Fitting an antibody to the surface of an archaeal HMA domain

A binder for this site must satisfy several kinds of chemistry at once. Nonpolar side chains, which are favorably buried, lie beside charged and polar groups, which give up water at a cost unless a partner takes its place. The target is an HMA domain-containing protein from a Euryarchaeota archaeon, and the binder is an antibody Fv. Every structure and outcome here comes from computer prediction, and none from an assay.

The target sequence is: MGIFSKTDRFEFNVTGMDCGGCESKLTSAVSSLNGVKSVEASATNGTVVVLAKGQTAHAIVESILGAGFNVVM

The starting design is: VH: QVQLQQPGAELVKPGTSMKLSCKASGYTFTKYQMHWVKQRPGQGLEWIGMIVIYYDYTKYNENFKSKATLTVDKSSSTAYMQFSSLTSEDSAVYYCVRISPDDYPKSPDGYYWGQGTTLTVSS VL: DIVLTQSPASLAVSLGQRATISCRASESLSDFGRSYLHWYQQKPGQPPKLLIFRVSNLVSGIPVRFSGSGSRTDFTLTINPVEADDVATYYCHQANGRSYTFGSGTKLEIK

Folding the sequences together gives this model.
Amino acid sequence: MGIFSKTDRFEFNVTGMDCGGCESKLTSAVSSLNGVKSVEASATNGTVVVLAKGQTAHAIVESILGAGFNVVM
Amino acid sequence: QVQLQQPGAELVKPGTSMKLSCKASGYTFTKYQMHWVKQRPGQGLEWIGMIVIYYDYTKYNENFKSKATLTVDKSSSTAYMQFSSLTSEDSAVYYCVRISPDDYPKSPDGYYWGQGTTLTVSS
Amino acid sequence: DIVLTQSPASLAVSLGQRATISCRASESLSDFGRSYLHWYQQKPGQPPKLLIFRVSNLVSGIPVRFSGSGSRTDFTLTINPVEADDVATYYCHQANGRSYTFGSGTKLEIK
């Protein structure tokens, strides 16, 4: 029997990522949250995919907003 | 067409609680953020807080955290702001503001303002 | 939180002359070459009306006599020439995802 926490996948529609460093800025902000395993930000698709253990959509939304980007869905 | 319906006026007594409504129509309610702004008579505009409706995520101006609670009813497309224990300093016009931060970052139409509710707190 | 300080608090200008309104932010509003600083007009009994978004972009339908400029911490709204319909209070506004702030306001009057 495994004792590992489940890794959750979150996907967000995010706007404002239309600059040369925007994906990196967003990625850095979200990656600093505890339990985040990966962050894939696509300015082209307007999406952010997060794999994390022990995180909530609220915390990730707060981190994205705090980095200066907007979450719509 | 987009509409945000707010009551024009509310008269309440100090020390009570009250919930202001903002009924949205003409768009997909859950795809936008709803913000609230206070304006005391003859004074400037203060941001109270916001909700990302899809996630029920709220964020408040620190000065309003103990005063206001923001909620939504998704089934009726209605946003609410509830006050705790009203005082005369809460007498103001309160606007709900729909913000679509950047479906179109170059578009001028990201914000849509309600007409405001004039709240009078009087003994 | 970012504080937006407007000057002057009130301004009286003759019809046909230039009005200049300043907005200073307590920290830089530059974010990868863009600033989310907006200008609003408000007349009594009405909600604010957007004039200019992101520093210098004029909203469709707003007269070209309104213009905006600035960068980082210092921003300016210019009305040239001033007309009678411009009597109102003007606010700068910033949004950065973390906070949403309005300037203290500048009341424009015709002298």
């Amino acid at each position: 029997m495994g004792i590992f926490s489940k890794t959750d996948r979150f996907e967000f529609n995010v706007t404002g990522m239309d600059c040369g460093g925007c994906e990196s800025k967003l990625t850095s902000a979200v990656s600093s949250l505890n339990g985040v395993k990966s962050v894939e930000a696509s300015a082209t698709n307007g999406t952010v995919v997060v794999l994390a253990k022990g995180q909530t959509a609220h915390a990730i939304v707060e981190s994205i907003l705090g980095a200066g980007f907007n979450v719509v869905m | 067409q987009v509409q945000l319906q707010q009551p024009g006026a509310e008269l309440v007594k100090p020390g009570t609680s009250m919930k202001l409504s903002c009924k949205a129509s003409g768009y997909t309610f859950t795809k936008y953020q709803m913000h609230w702004v206070k304006q005391r008579p003859g004074q400037g505009l203060e941001w109270i807080g916001m909700i990302v409706i899809y996630y029920d995520y709220t964020k408040y101006n620190e000065n309003f955290k103990s005063k206001a609670t923001l909620t939504v009813d998704k089934s009726s497309s209605t946003a609410y702001m509830q006050f705790s224990s009203l005082t005369s300093e809460d007498s103001a016009v309160y606007y709900c503001v729909r913000i679509s931060p950047d479906d179109y970052p170059k578009s001028p139409d990201g914000y849509y303002w309600g007409q405001g509710t004039t709240l009078t707190v009087s003994s | 939180d970012i504080v937006l300080t407007q000057s002057p608090a009130s301004l009286a200008v003759s019809l046909g002359q230039r009005a200049t309104i300043s907005c200073r932010a307590s920290e830089s509003l530059s974010d990868f070459g863009r600033s989310y600083l907006h200008w609003y007009q408000q007349k009594p009994g009405q909600p604010p009306k957007l004039l200019i978004f992101r520093v210098s972009n004029l909203v469709s339908g707003i007269p070209v006599r309104f213009s905006g400029s600035g960068s980082r911490t210092d921003f300016t709204l210019t009305i040239n020439p001033v007309e009678a319909d411009d009597v109102a209070t003007y606010y700068c506004h910033q949004a950065n995802g973390r906070s949403y702030t309005f300037g203290s306001g500048t009341k424009l009057e015709i002298k």

Residues are numbered sequentially along each chain, without an antibody numbering scheme, and binder residues are labeled heavy or light. At the start, heavy Y54, Y55 and Y57 in CDR-H2 lie over a target surface running from helix residues H58, V61 and L65 to V71 and M73. CDR-H3 reaches target T15 and N70, while CDR-L1 meets the stretch from D18 to K25. Each variant is made from the current lead and compared with it.

With the replacement heavy Q33I, in CDR-H1, predicted affinity falls. The glutamine donates a hydrogen bond to the backbone of target V71, whereas isoleucine has no polar group and only rests against N70. Heavy P101 gains contacts, but heavy Y55 loses its packing on target A57 and M73. A likely lesson is that nonpolar contact does not make up for leaving a backbone group without its partner. The glutamine stays.

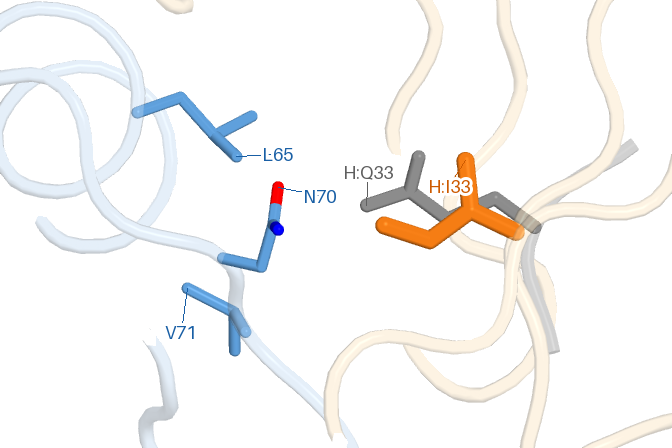
Heavy Q33I is shown near target L65, N70 and V71, with the old side chain gray, the new one orange and target residues blue. Dashes in these pictures mark polar contacts in a single prediction; the discussion ignores those that don't recur across predictions.

Heavy Y54N makes predicted affinity fall sharply. This CDR-H2 tyrosine lies against target M73, and with asparagine the model finds no reliable binding arrangement. Methionine packs well on aromatic rings, and a short polar amide probably cannot supply a comparable surface.

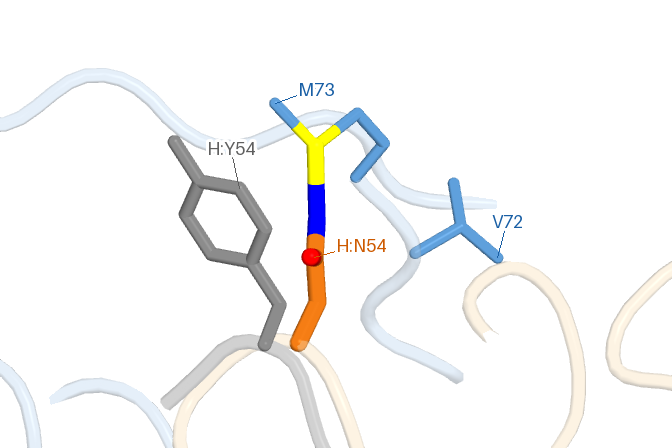
Heavy Y54N is shown beside target V72 and M73.

For heavy M50L, also in CDR-H2, predicted affinity is essentially unchanged. Methionine only grazes target L65, and leucine makes no consistent contact, so there seems to be little to lose. Light R98 also comes near the like charge of target K25. The starting design remains the current lead.

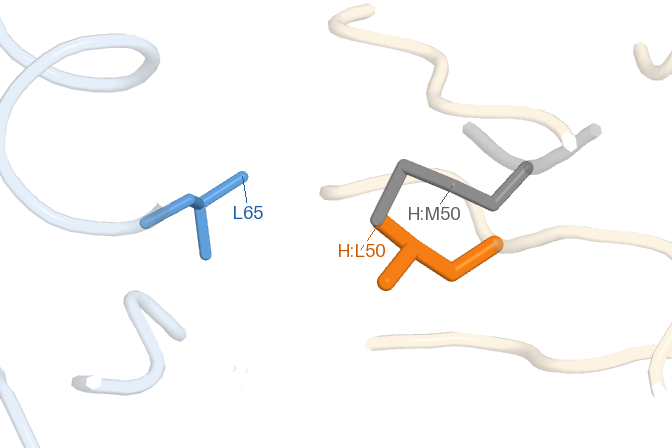
Heavy M50L is shown with target L65.

Replacing the nearby valine, in heavy V52W, brings a large fall in predicted affinity. Valine sits just within reach of target V61, L65 and V71, but the tryptophan variant has no dependable docking. Although these neighbors are all nonpolar, the space between them is probably too small for an indole ring.

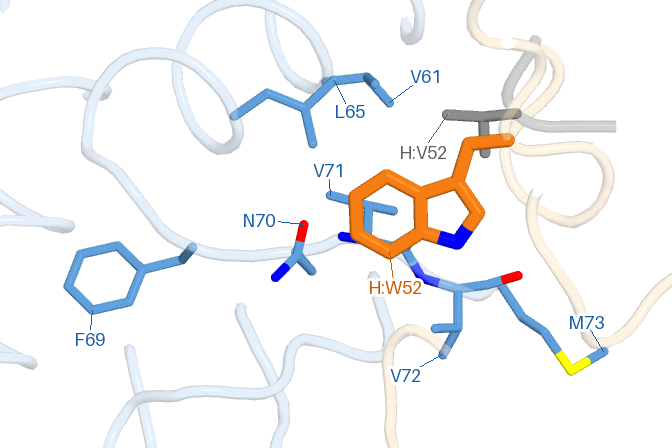
Heavy V52W, laid onto the earlier design's pose, is shown among target V61, L65 and F69 through M73.

Predicted affinity holds steady with heavy D102N in CDR-H3. Aspartate packs against target T15, and the similarly shaped asparagine brushes it more lightly, while heavy D56 and P101 pick up contacts with target H58 and V72, respectively. The aspartate has no salt bridge, which may explain why its charge is dispensable. The replacement is not kept.

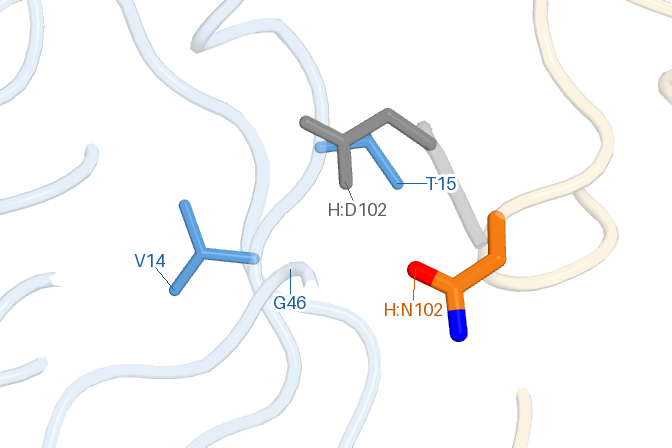
Heavy D102N is shown near target V14, T15 and G46, with the old binder laid onto the new pose.

Light R34E reverses a charge in CDR-L1, and predicted affinity falls steeply. Arginine forms a salt bridge with target D18, while the glutamate variant cannot be placed on the target with confidence. The replacement presumably both removes an attraction and sets two carboxylates against each other, though it cannot show how much each effect matters.

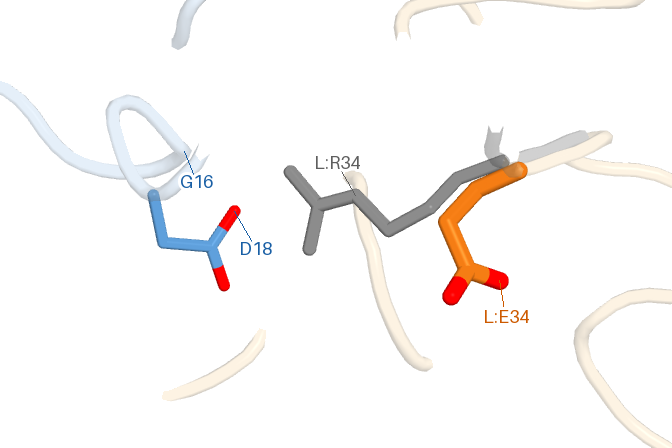
Light R34E, laid onto the earlier design's pose, is shown with target G16 and D18.

The next variant carries heavy V52I, and predicted affinity rises. Isoleucine lightly touches the same target residues as valine, V61, L65 and V71. Heavy P101 gains a backbone hydrogen bond to target T15 and packing on V72, but both also appear with Q33I, so the contacts alone do not explain the result. One added carbon plausibly fills the nonpolar space better while preserving valine's branching next to the backbone. This variant becomes the current lead.

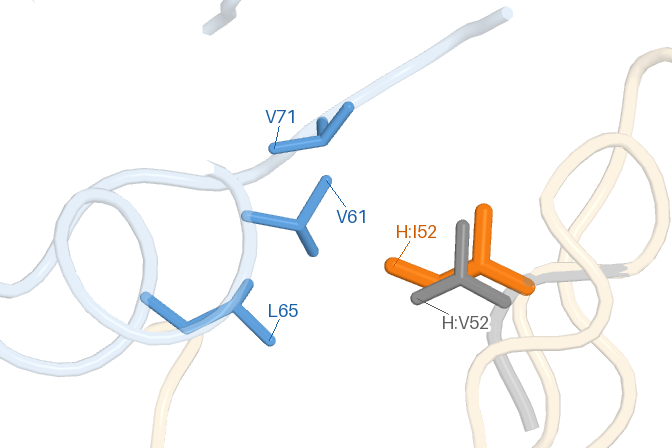
Heavy V52I is shown against target V61, L65 and V71.

At the same position, heavy I52Y causes predicted affinity to fall a long way. Isoleucine's light contact with the nonpolar cluster gives way to a complex with no well-defined arrangement. Tyrosine and tryptophan thus behave alike, supporting the inference that this space is too tight for a large ring. Isoleucine is retained.

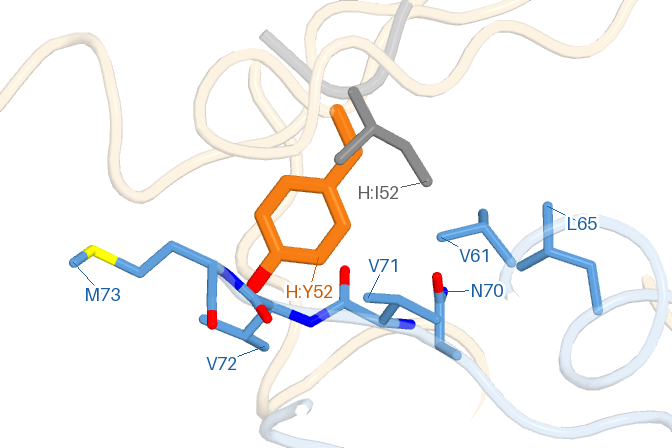
Heavy I52Y, laid onto the earlier design's pose, is shown among target V61, L65 and N70 through M73.

When light D31G removes a side chain from CDR-L1, predicted affinity rises. The aspartate's salt bridge to target K25 disappears, and glycine makes no lasting contact. Elsewhere, light R98 gains a backbone-to-backbone hydrogen bond with target L65, and heavy Y55 bonds to the backbone of M73. Heavy P101 loses its bond to target T15, and light F32 its packing on C19. A salt bridge can be worth little once the cost of shedding water is paid, and glycine may let the loop settle more comfortably, although the contacts establish neither explanation. The current lead now carries heavy V52I and light D31G.

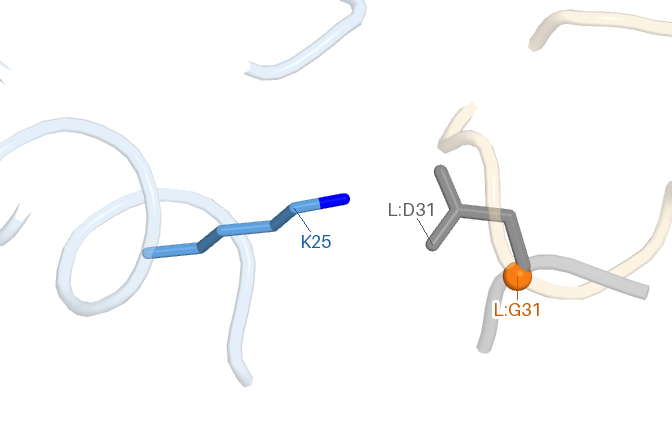
Light D31G is shown with target K25.

Light N96S, in CDR-L3, leaves predicted affinity about where it was. Asparagine packs on target G68, and the shorter serine only skims it. This side-chain contact appears to contribute little, and the current lead stands.

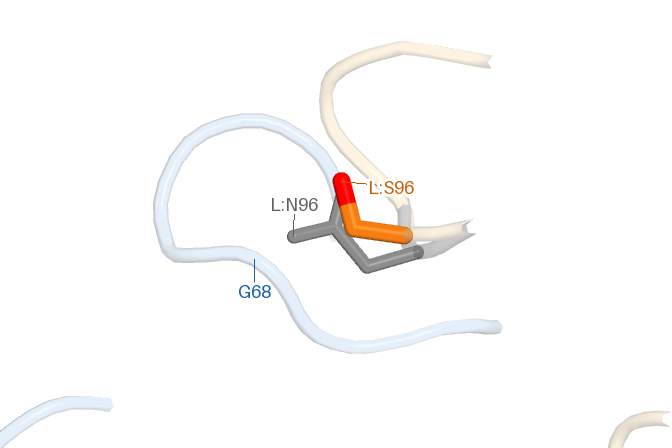
Light N96S is shown beside target G68.

Combining heavy D102E and D103N in CDR-H3 produces no clear change in predicted affinity. Position 102 remains at the edge of target T15, and neither residue at 103 holds a contact. Heavy P101 trades packing on T15 for a backbone hydrogen bond to it. Together with D102N, this suggests that this part of the loop tolerates modest polar changes. Neither replacement is carried forward.

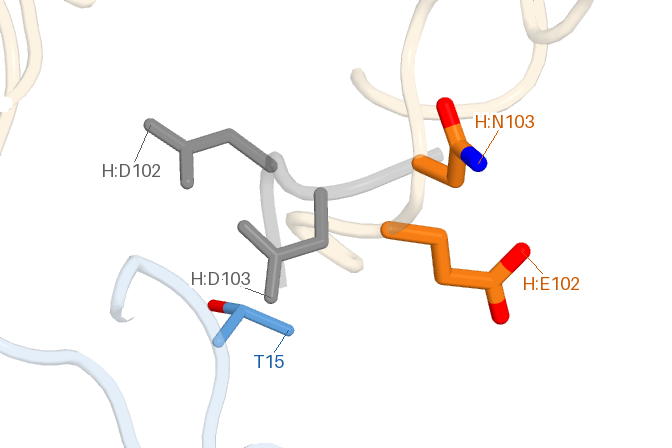
Heavy D102E and D103N are shown near target T15, with the old binder laid onto the new pose.

Predicted affinity falls with heavy I52L. In the current lead, isoleucine packs on target L65, whereas leucine packs on V71 instead. Heavy P101 again swaps packing for a hydrogen bond at target T15, and heavy D103 approaches the like charge of target D18. Because leucine and isoleucine are isomers, the difference points to shape: branching farther from the backbone seems to suit this space less well.

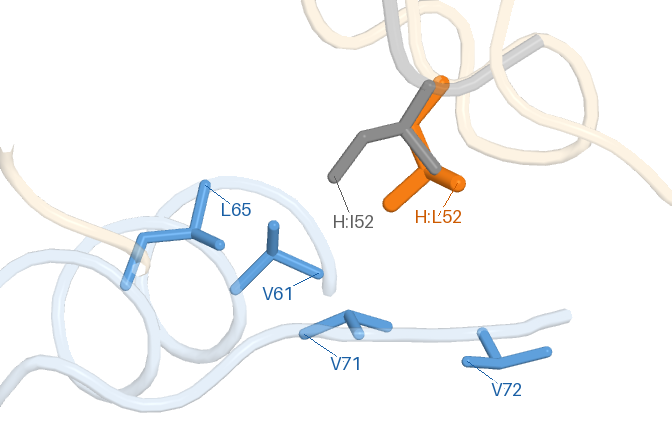
Heavy I52L is shown with target V61, L65, V71 and V72.

Heavy Y57S and light Y100T together lead to a large fall in predicted affinity. Heavy Y57 covers target H58, V61, E62 and L65 along the helix, while serine keeps only V61 and adds a hydrogen bond to the H58 backbone. In CDR-L3, light Y100 hydrogen-bonds to target N70, a contact that threonine does not maintain. The binder shifts, bringing heavy M50 onto target L65 and heavy T58 into hydrogen bonds with E62. However, heavy Q33 loses its bond to target V71, and packing is lost at T15 and D18. The tyrosines may help hold the binder in position, but their separate contributions are unresolved, and both are kept.

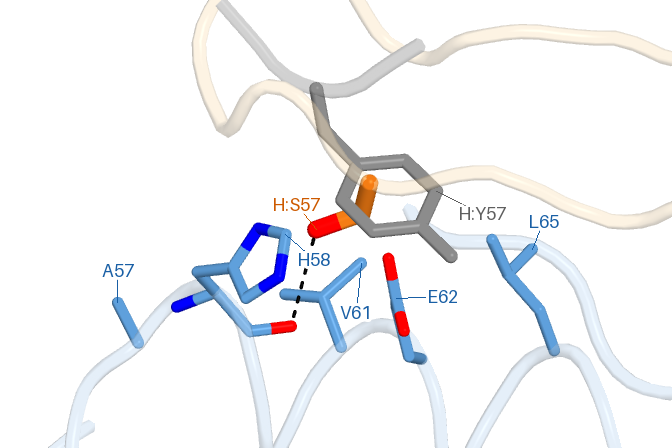
Heavy Y57S is shown along target A57, H58, V61, E62 and L65.

With heavy T58A in CDR-H2 and heavy S100N in CDR-H3, predicted affinity rises. Neither threonine nor alanine at 58 has a regular target contact, and asparagine at 100 just reaches target V72, which serine does not. New packing appears elsewhere: heavy M50 on target L65, heavy D102 on T15 and light F32 on C19. The effect may be indirect, through the seating of the loops, and cannot be assigned to either replacement alone. Both enter the current lead.

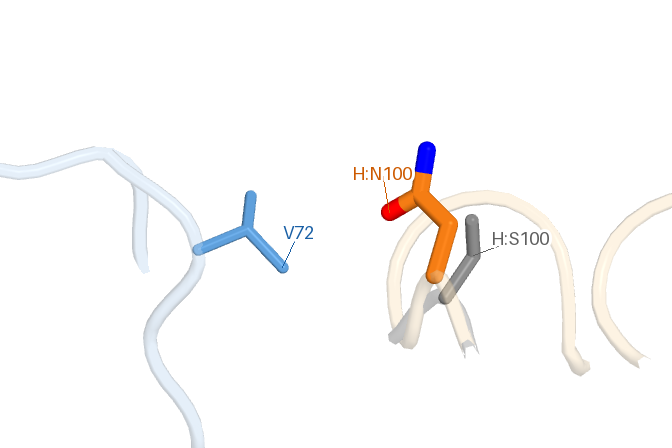
Heavy S100N is shown near target V72.

Pairing heavy I52L with heavy Y57W makes predicted affinity fall heavily. In the current lead, I52 packs on target L65, V71 and V72, and Y57 lies along the helix from H58 to L65; the variant yields no trustworthy complex. Leucine was unfavorable alone in an earlier lead, and the bulkier tryptophan may compound the poor fit around L65, but tryptophan is not tested by itself. The current lead is unchanged.

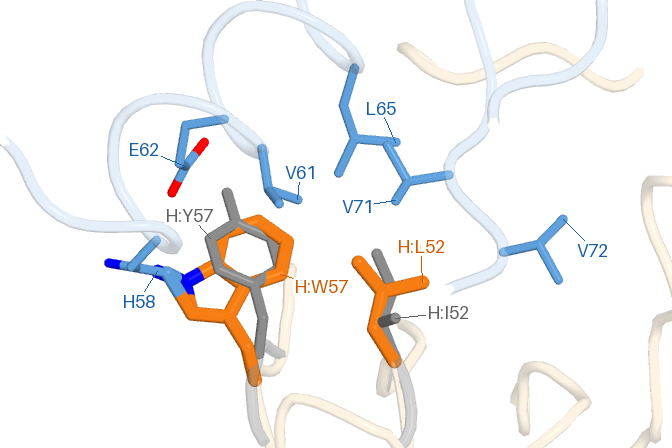
Heavy Y57W and I52L are shown with target H58, V61, E62, L65, V71 and V72.

The best design overall therefore carries heavy V52I, T58A and S100N with light D31G. Its interface is modelled with confidence, and its predicted affinity is far above that of the starting design.

Its sequence is: VH: QVQLQQPGAELVKPGTSMKLSCKASGYTFTKYQMHWVKQRPGQGLEWIGMIIIYYDYAKYNENFKSKATLTVDKSSSTAYMQFSSLTSEDSAVYYCVRINPDDYPKSPDGYYWGQGTTLTVSS VL: DIVLTQSPASLAVSLGQRATISCRASESLSGFGRSYLHWYQQKPGQPPKLLIFRVSNLVSGIPVRFSGSGSRTDFTLTINPVEADDVATYYCHQANGRSYTFGSGTKLEIK

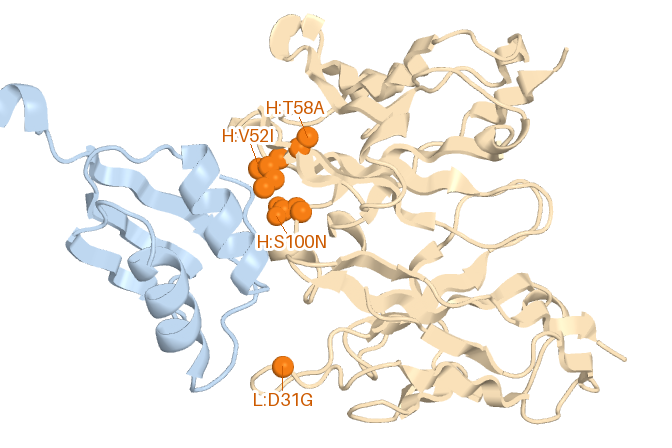
The whole final complex is shown with the target pale blue, the binder pale orange and the side chains that differ from the start as orange spheres.

The predictions favor a binder that covers the target's nonpolar surface with closely fitted side chains. Heavy 52 does best with isoleucine against target L65, V71 and V72, and heavy 54 favors tyrosine over a small amide against M73. Heavy Y55 spans target F12, A57, V61, V71 and M73, though it is never replaced here. Heavy Y57 on the helix and light Y100 at target N70 also appear worth keeping, on the evidence of paired replacements only.

Around this core, the predictions favor a hydrogen-bond donor such as glutamine at heavy 33 for the target V71 backbone, and a positive side chain at light 34 for target D18. Light 31 does better as glycine than as an acidic partner for target K25, and heavy A58 and N100 are favored as a pair. Heavy 50, 102 and 103 and light 96 tolerate the conservative changes tried. The choices to avoid are leucine or a large ring at heavy 52, a purely nonpolar side chain at heavy 33, a negative charge facing target D18, and small polar residues in place of the tested interface tyrosines.